# Designing an antibody Fv against a bacterial ferredoxin

Target, a bacterial ferredoxin: MNNQKPSEPDVELADCIECGVCADLCPDVFEMTDAGYVRVIPQPVYPKDCVDEAIKHCPADCIRWNPQAPAGDES

Starting Fv, with each chain numbered sequentially: VH: QVQLQQSGAELVRAGSSVKMSCKASGYTFTDYLMNWVKQRPGQGLEWIGYILPYIGVASYNEKFKGKTTLTVDRSSSTAYMQLRSLTSEDAAVYFCARLPTRRDDGKKFGFDSWGQGTTLTVSS VL: DIQMTQTTSSLSASLGDRVTISCRASQDISNKLNWYQQKPDGTVKLLIYYTNKLQSGVPSRFSGSGSGTDYSLTISNLEHEDIATYFCQQLSKLPWTFGGGTKLEIK

Here is the predicted structure of the unmutated complex.
């Protein structure tokens, strides 16, 4: 019914303007590659607070939580 | 009313440094990128870099990395730009301009508020 | 770096005219293209963002179009207040870059 789902961040590279804000706000999760685009660093647990800040401040709105399982009811 | 008020005109000797300011009002200073733009006569507009006031981290156009330092004072809602080792090539009008982040009505990405500009003159 | 080219550096038109200002990018910028107006006193404001989105408070006689590498700003029913220089800007890749500007005079 209501499910906690494991989530990982996802970057829509087609929307990305390569500004680097997310890598600055959350360097354990986001890095700028040598090619200039953003990569998500795999983590056993993603720190929600800094990922949420990266989403909030992304000028291109290109970052989201990508659910790995169906969402249930919400609290 | 969003307002970006820049410091007054500067006349500075070649080889020295200058620090100019951009005071923001009418919005939440820490939620927007602050950009700096150079305009030389006949040269158009060049993007220098931005600073994210929330954490004080800056990103620079490679052309300006050795020339400029961007900082903020969050308590006064003021952004600063320092230019060092001034030459005649640095004489220009300098603007601050904010870039909105994500908004309720979708993606908005343009410099939607600009300061009035600070004129820098460099003397030999 | 992405070069932004406005081949017309100045143009002259009459009150009530319709003008089109062109801007070309050196590579595809995926509609991440803005237009700015700089008045003769030096003040700058955003007119159009994301190719064709009208900024709040900007008259509807301004419009934008284009895709890929080719973009344009159209000003209908020119008014005296439209005397200005117009710049395009790409926000696709750092460093963000501007066109050289097109100065509009009204005769």
């Amino acid at each position: 019914m209501n499910n906690q789902k494991p989530s990982e961040p996802d970057v829509e590279l087609a929307d990305c303007i390569e500004c680097g804000v997310c890598a600055d706000l959350c360097p354990d999760v986001f890095e700028m590659t040598d090619a200039g685009y953003v990569r998500v660093i795999p983590q056993p647990v993603y720190p929600k607070d800094c990922v949420d800040e990266a989403i909030k401040h992304c000028p291109a709105d290109c970052i989201r939580w990508n659910p790995q399982a169906p969402a249930g009811d919400e609290s | 009313q969003v307002q970006l008020q820049q410091s007054g005109a500067e006349l500075v000797r070649a080889g020295s440094s200058v620090k100019m300011s951009c005071k923001a009002s009418g919005y939440t200073f820490t939620d927007y990128l602050m950009n700096w733009v150079k305009q030389r006569p006949g040269q158009g507009l060049e993007w220098i870099g931005y600073i994210l006031p929330y954490i004080g981290v800056a990103s620079y156009n490679e052309k300006f990395k050795g020339k400029t330092t961007l900082t903020v004072d969050r308590s006064s809602s003021t952004a600063y730009m320092q230019l060092r080792s001034l030459t005649s090539e640095d004489a220009a009008v300098y603007f601050c301009a904010r870039l909105p982040t994500r908004r309720d009505d979708g993606k908005k990405f343009g410099f939607d508020s600009w300061g009035q500009g600070t004129t820098l003159t460099v003397s030999s | 770096d992405i070069q932004m080219t406005q081949t017309t550096s100045s143009l002259s038109a009459s009150l009530g005219d319709r003008v089109t200002i062109s801007c070309r990018a050196s590579q595809d910028i995926s509609n991440k293209l803005n237009w700015y107006q700089q008045k003769p006193d030096g003040t700058v404001k955003l007119l159009i963002y994301y190719t064709n989105k009208l900024q709040s408070g900007v008259p509807s006689r301004f419009s934008g179009s284009g895709s890929g590498t080719d973009y344009s700003l159209t000003i209908s029913n020119l008014e005296h207040e439209d005397i200005a220089t117009y710049f395009c800007q790409q926000l696709s890749k750092l460093p963000w870059t501007f066109g050289g500007g097109t100065k509009l005079e009204i005769k």

Every structure and binding outcome described here was computed, and none was measured.

## Charged residues at the interface

Round 1 combined VH V57S with VL K93G. The valine rested against the target's D24, and the lysine against its E18. Predicted binding was essentially unchanged, so the starting design remained the running best. The serine still met D24, the glycine only grazed target I17 and E18, and VL W96 gained a hydrogen bond to the I17 backbone. Small losses and gains may have cancelled.

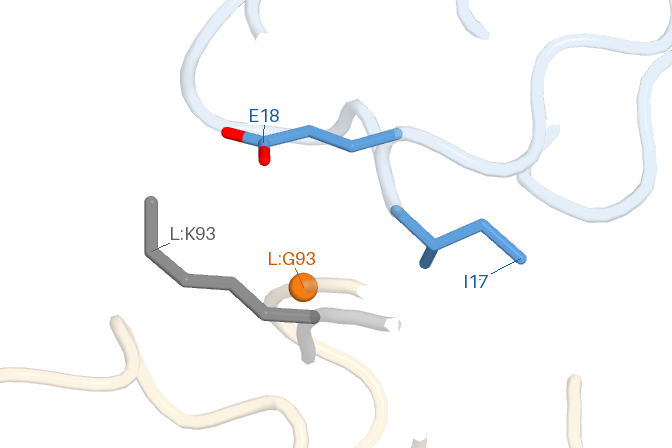
VL K93G beside target I17 and E18, with the old side chain in gray, the new one in orange and target residues in blue. In every panel, a dashed line is a polar contact in that particular model; only those that persist from model to model count as bonds in the text.

Round 2 tested VH D31N, at a salt bridge with target K56, and VH T101S, at a contact with target H57. The pair came out behind in the prediction and could not be docked reliably. Losing a charge and a methyl group together may have loosened the hold on these adjacent target residues.

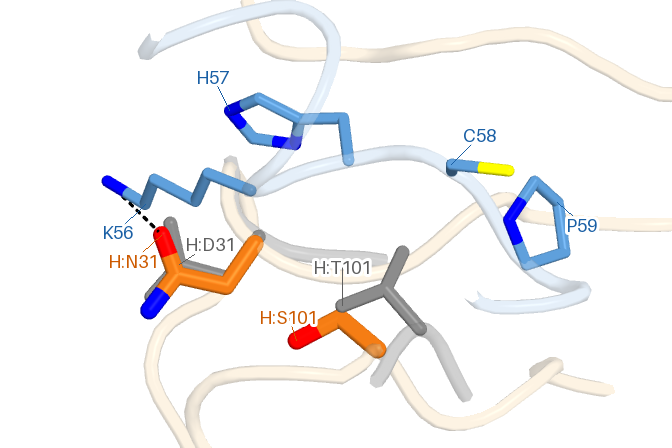
VH T101S and D31N near target K56, H57, C58 and P59.

In round 3, VH S59Y changed a residue with no lasting target contact, while VH R102P replaced an arginine that formed a salt bridge with target D61. These replacements were predicted to diminish binding, and the pose was uncertain. Proline lacks both the charge and the backbone NH of arginine, although the added tyrosine could also have interfered.

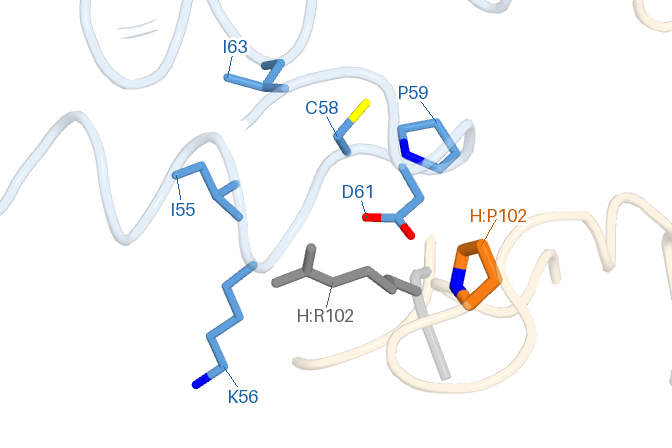
VH R102P with target K56, P59 and D61.

Round 4 paired VH D31L with VH K107R, altering the salt bridges to target K56 and D15, respectively. The variant fell behind in the prediction, with no dependable pose. Leucine cannot pair with a charge, and arginine presents its charge in a different shape from lysine, so either might have mattered.

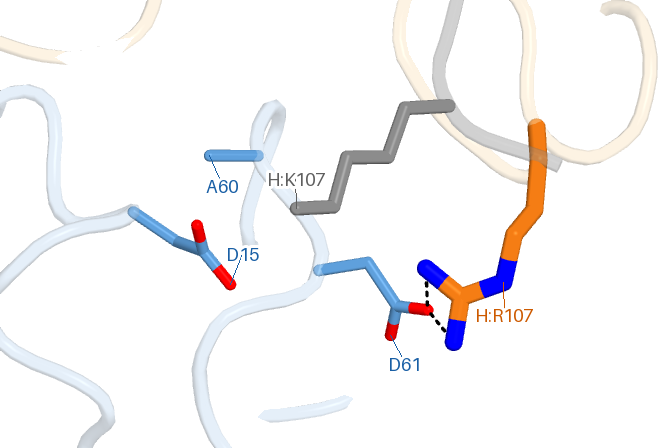
VH K107R near target D15, A60 and D61.

## Aromatic positions and other loop contacts

Round 5 introduced VH Y54R, VH I55F and VL K32Y. VH Y54 lay against target L25, E53 and H57, and VH I55 against target D24 and L25. VL K32 touched target D15 and hydrogen-bonded to the backbone of A14 and C16. Predicted binding diminished, and no clear pose emerged. Disturbed packing around L25 and loss of the lysine's amino group were both plausible causes.

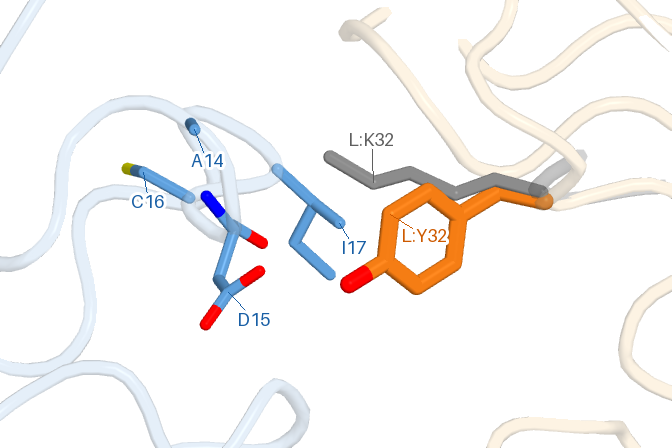
VL K32Y overlaid on the earlier design's pose, beside target A14, D15 and C16.

Round 6 joined VH D31N to VH F109I. The aspartate paired with target K56, while the phenylalanine only brushed target P59. This design came out ahead in the prediction and became the running best. The asparagine made no consistent contact, but the isoleucine settled against target A60. A compact aliphatic group may have fitted there better than a ring, though neither replacement was tested alone. The K56 salt bridge appeared dispensable in this combination.

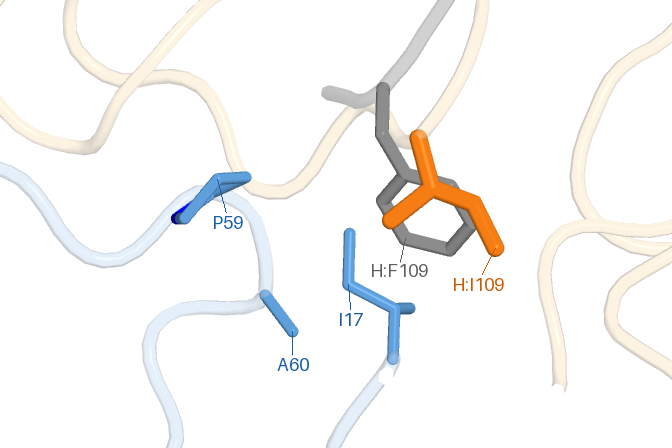
VH F109I among target I17, P59 and A60.

Round 7 made VH R102H and VL K93Y. In the new running best, the arginine touched target I55, bonded to the K56 backbone and formed a salt bridge with D61, while the lysine formed one with target E18. The replacements were predicted to diminish binding and left the docking unresolved. Histidine is shorter than arginine and mostly uncharged, so it probably could not stand in for it, but the tyrosine also removed a charge.

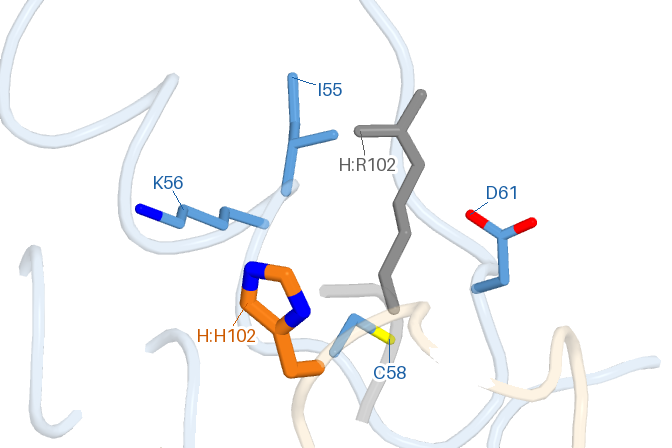
VH R102H near target I55, K56 and D61.

## Around target L25, I17 and P59

In round 8, VH L52I reshaped a leucine resting on target L25, and VL L91R replaced one resting on target I17. The design came out far behind in the prediction, without a trustworthy pose. Isoleucine branches closer to the backbone than leucine, and arginine brings a charge to a nonpolar contact. Either could have spoiled the fit.

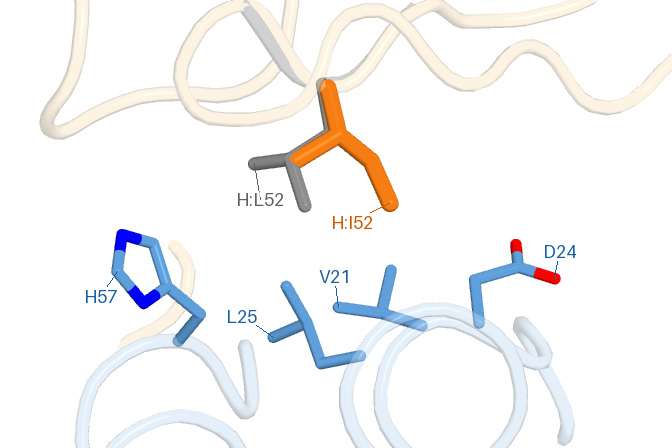
VH L52I overlaid on the earlier design's pose, near target V21, D24 and L25.

Round 9 tried VH L52V at the same L25 contact, together with VL K32R at the hydrogen bonds to the target's A14 and C16 backbone. Predicted binding diminished sharply, and the complex had no well-defined arrangement. Valine may have been too short to reach L25, or arginine too broad for the space that held the lysine's tip.

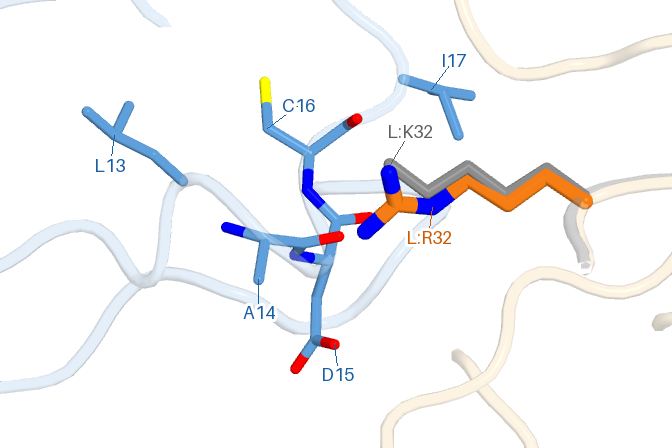
VL K32R overlaid on the earlier design's pose, along target L13 to I17.

Round 10 again used VH L52V, now with VH T101W in place of the threonine against target H57. It too finished far behind in the prediction and gave no reliable pose. Tryptophan may have crowded the site. However, every variant that lost VH L52 had fared very poorly, which suggested that the leucine's shape mattered without proving it.

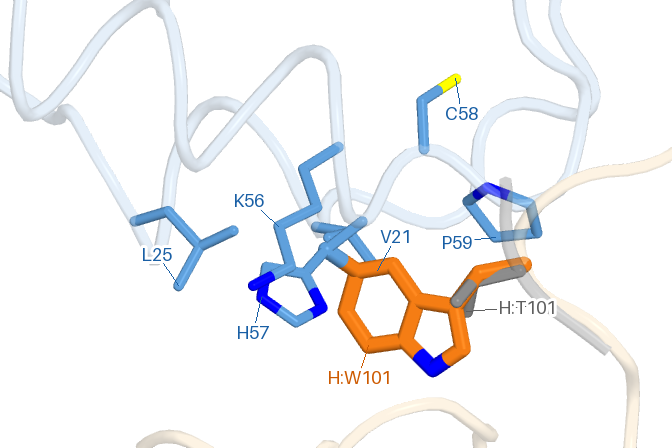
VH T101W near target L25, K56, H57 and P59.

Round 11 combined VH L33P, at a contact with target V21, and VH R102T, at the arginine spanning target I55, K56 and D61. A large drop in binding was predicted, and the model could not place the Fv with confidence. Proline may have distorted CDR-H1, while threonine offered neither the reach nor the charge of arginine.

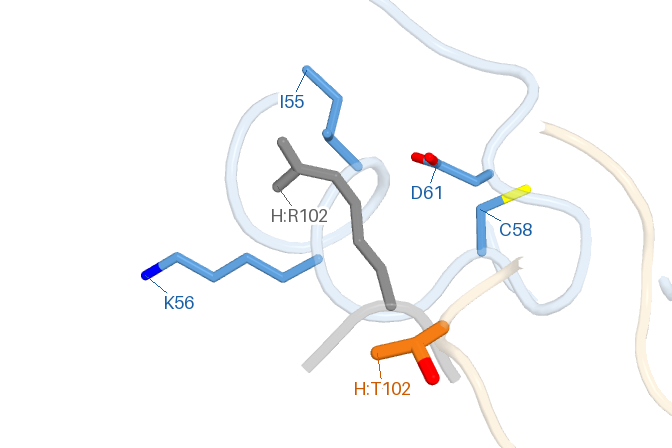
VH R102T overlaid on the earlier design's pose, beside target I55, K56 and D61.

Round 12 brought together VH Y54L, T101N and G106D. The tyrosine lay on target L25, E53 and H57, and by this stage also hydrogen-bonded to E53. The threonine touched H57, and the glycine skimmed target P59. The variant came out behind in the prediction, its pose in doubt. Leucine could not supply the tyrosine's hydrogen bond, and the new aspartate may have been unwelcome on an acidic target.

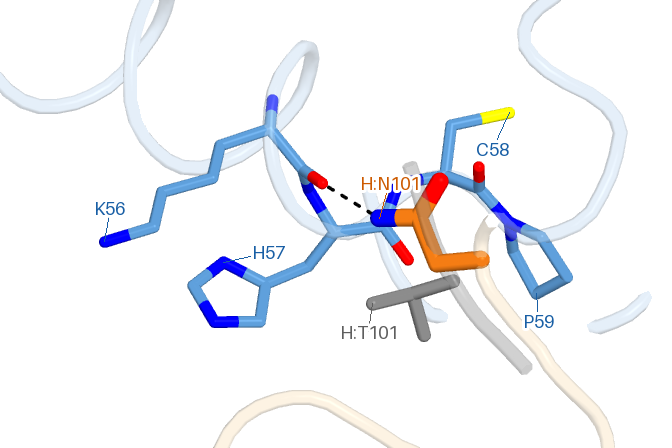
VH T101N beside target K56, H57, C58 and P59.

Round 13 repeated VH Y54L alongside VL W96F. The tryptophan covered target I17 and C19 and hydrogen-bonded to the I17 backbone. This pair was predicted to diminish binding greatly, and no convincing pose was found. Both replacements exchanged a large ring bearing a hydrogen-bond donor for a smaller nonpolar group, probably sacrificing polar contacts and packing together.

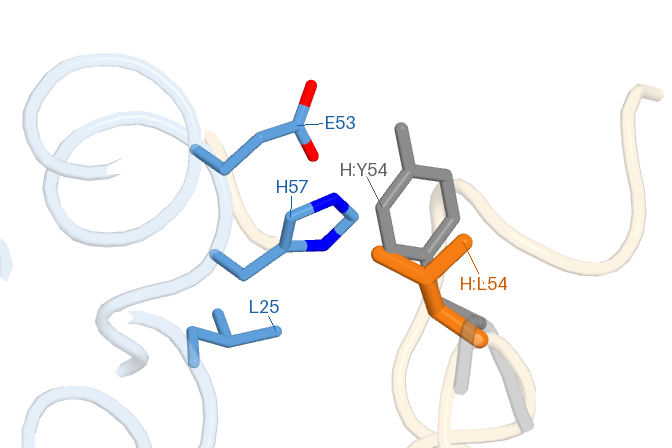
VH Y54L with target L25, E53 and H57.

Round 14 tested VH P100Y and VL S92D. The proline only grazed target P59, and the serine lightly touched target C16, I17 and E18. The prediction put the variant far behind, with uncertain docking. Such faint contacts did not explain the loss, although the tyrosine's bulk or an aspartate near E18 might have contributed.

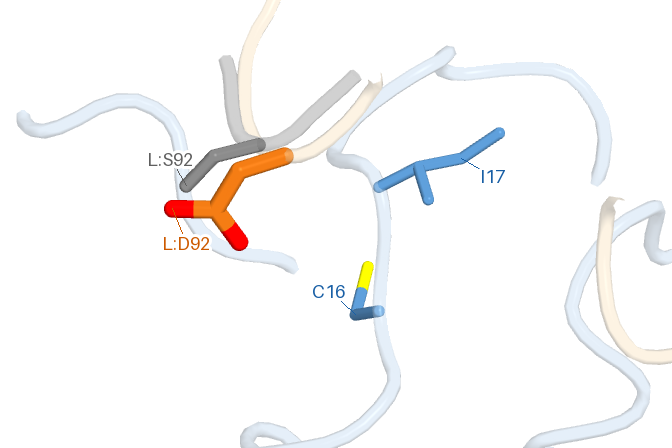
VL S92D overlaid on the earlier design's pose, next to target C16 and I17.

## CDR-H2, CDR-H3 and the VL loops

Round 15 returned to VH V57S and VL K93G, this time in the design carrying VH D31N and F109I. The valine touched target D24, and the lysine had its salt bridge with target E18. Now the pair was predicted to boost binding, and it was kept in the running best. The serine hydrogen-bonded to D24, the glycine barely met target I17 and E18, and VL K32 gained packing against target C16. The serine's bond, absent in round 1, may have helped offset the lost salt bridge. The same replacements could thus fare differently in a different background.

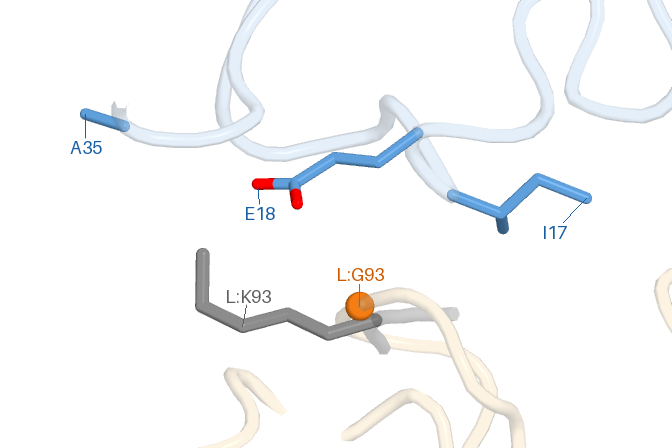
VL K93G near target I17, E18 and A35.

Round 16 made VL S30D and VL S92T, changing serines that brushed target A14 and target C16 to E18, respectively. The design came out behind in the prediction. Both new residues kept those faint contacts, while VL K32 lost its packing on C16 and VH L33 gained contact with target P59. The aspartate may have distracted the nearby lysine or been repelled by the target, but the contacts gave no firm explanation.

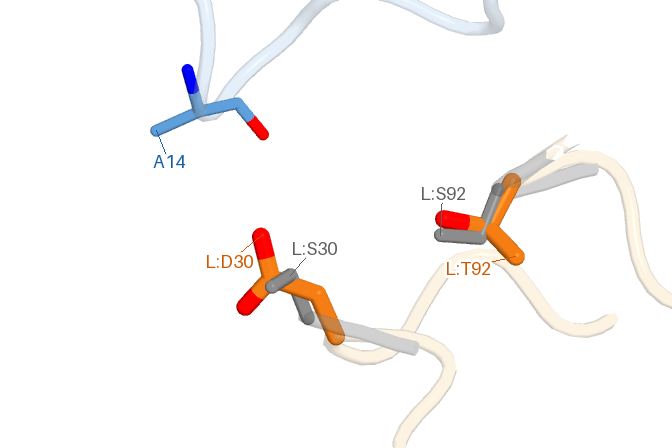
VL S92T and S30D, shown with target A14.

Round 17 combined VH Y50F, P100S and T101S. The tyrosine lay on target C19 and V21 and hydrogen-bonded to the C19 backbone, the proline grazed target P59, and the threonine touched target H57. The trio came out ahead in the prediction and became the running best.

The phenylalanine kept the packing without the hydrogen bond, and both serines made only light contact around P59, which VH L33 now touched. VH R102 left target I55 and D61, forming a salt bridge with target D15 and a backbone hydrogen bond with P59. A more flexible CDR-H3 may have allowed this shift, though no single replacement could be credited. Both replacements from the unfavorable round 2 had now been accepted with other partners.

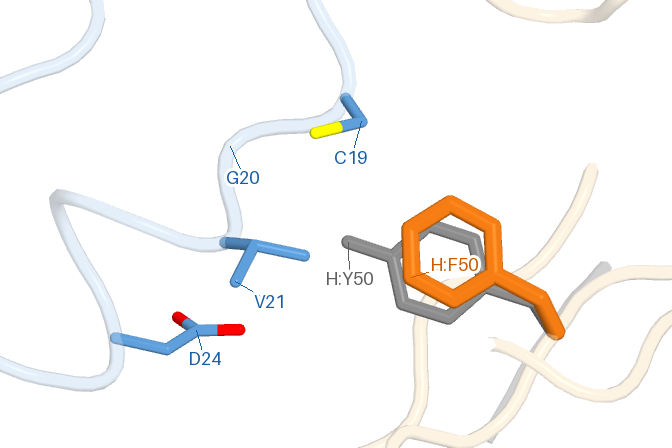
VH Y50F beside target C19, G20, V21 and D24.

Round 18 introduced VH S57K, S100D and R102Y. VH S57 hydrogen-bonded to target D24, VH S100 skimmed target P59, and VH R102 engaged target D15, P59 and A60. Binding was predicted to diminish steeply, and the pose became unreliable. Removing the arginine while adding an aspartate probably made CDR-H3 a poorer match for this acidic surface, and the lysine may not have suited the serine's site.

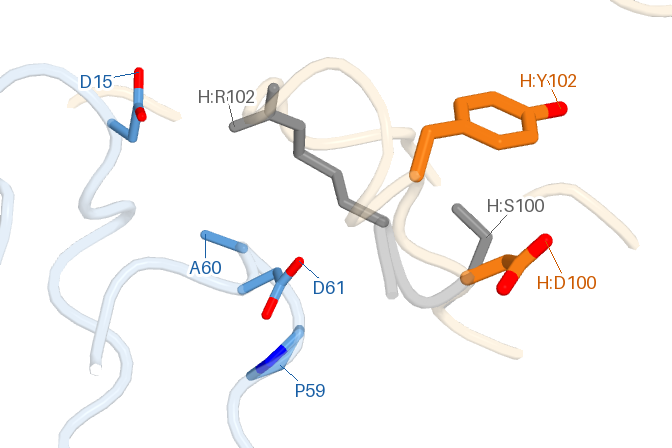
VH R102Y and S100D overlaid on the earlier design's pose, near target D15, P59, A60 and D61.

## What this ferredoxin wants from a binder

The best design overall came from round 17 and carried VH D31N, Y50F, V57S, P100S, T101S and F109I with VL K93G. It came out far ahead of the start in the prediction, although its modelled interface was only moderately certain.

Final design: VH: QVQLQQSGAELVRAGSSVKMSCKASGYTFTNYLMNWVKQRPGQGLEWIGFILPYIGSASYNEKFKGKTTLTVDRSSSTAYMQLRSLTSEDAAVYFCARLSSRRDDGKKIGFDSWGQGTTLTVSS VL: DIQMTQTTSSLSASLGDRVTISCRASQDISNKLNWYQQKPDGTVKLLIYYTNKLQSGVPSRFSGSGSGTDYSLTISNLEHEDIATYFCQQLSGLPWTFGGGTKLEIK

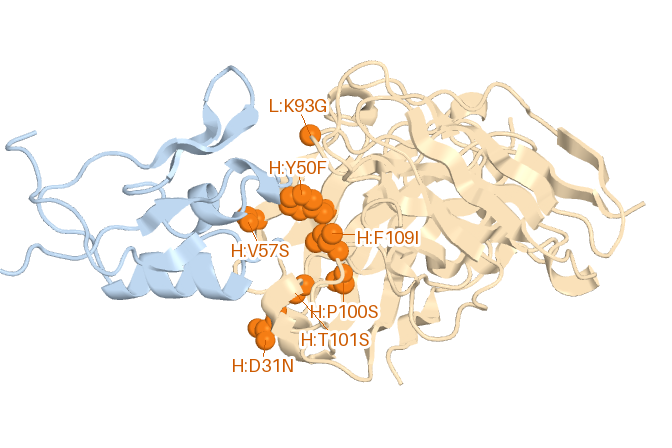
The final complex, with the target in pale blue, the Fv in pale orange and side chains that differ from the start as orange spheres.

The predictions favored nonpolar cover for the target's I17, C19, V21, L25 and P59. VH L33, L99 and I109 gathered around P59, with L33 also meeting V21 and I109 meeting I17. VH F50 covered C19 and V21, VL L94 touched C19, and VH L52 and I55 lay on L25.

They also favored well-placed polar groups. VL K32 and W96 bonded to the target backbone at A14, C16 and I17. VH Y54 and S57 offered hydroxyls to target E53 and D24. VH R102 paired with target D15, and every variant that replaced it fell behind. Small residues were accepted at VH 100 and 101 and VL 93, and the salt bridges to target K56 and E18 could be given up.

The predictions argued against shortening or rebranching VH L52, replacing VH Y54, VH R102, VL K32 or VL W96, putting bulky rings at VH 100 or 101, and adding aspartates to the contact loops. Because every round changed several residues, these preferences were inferences from combinations.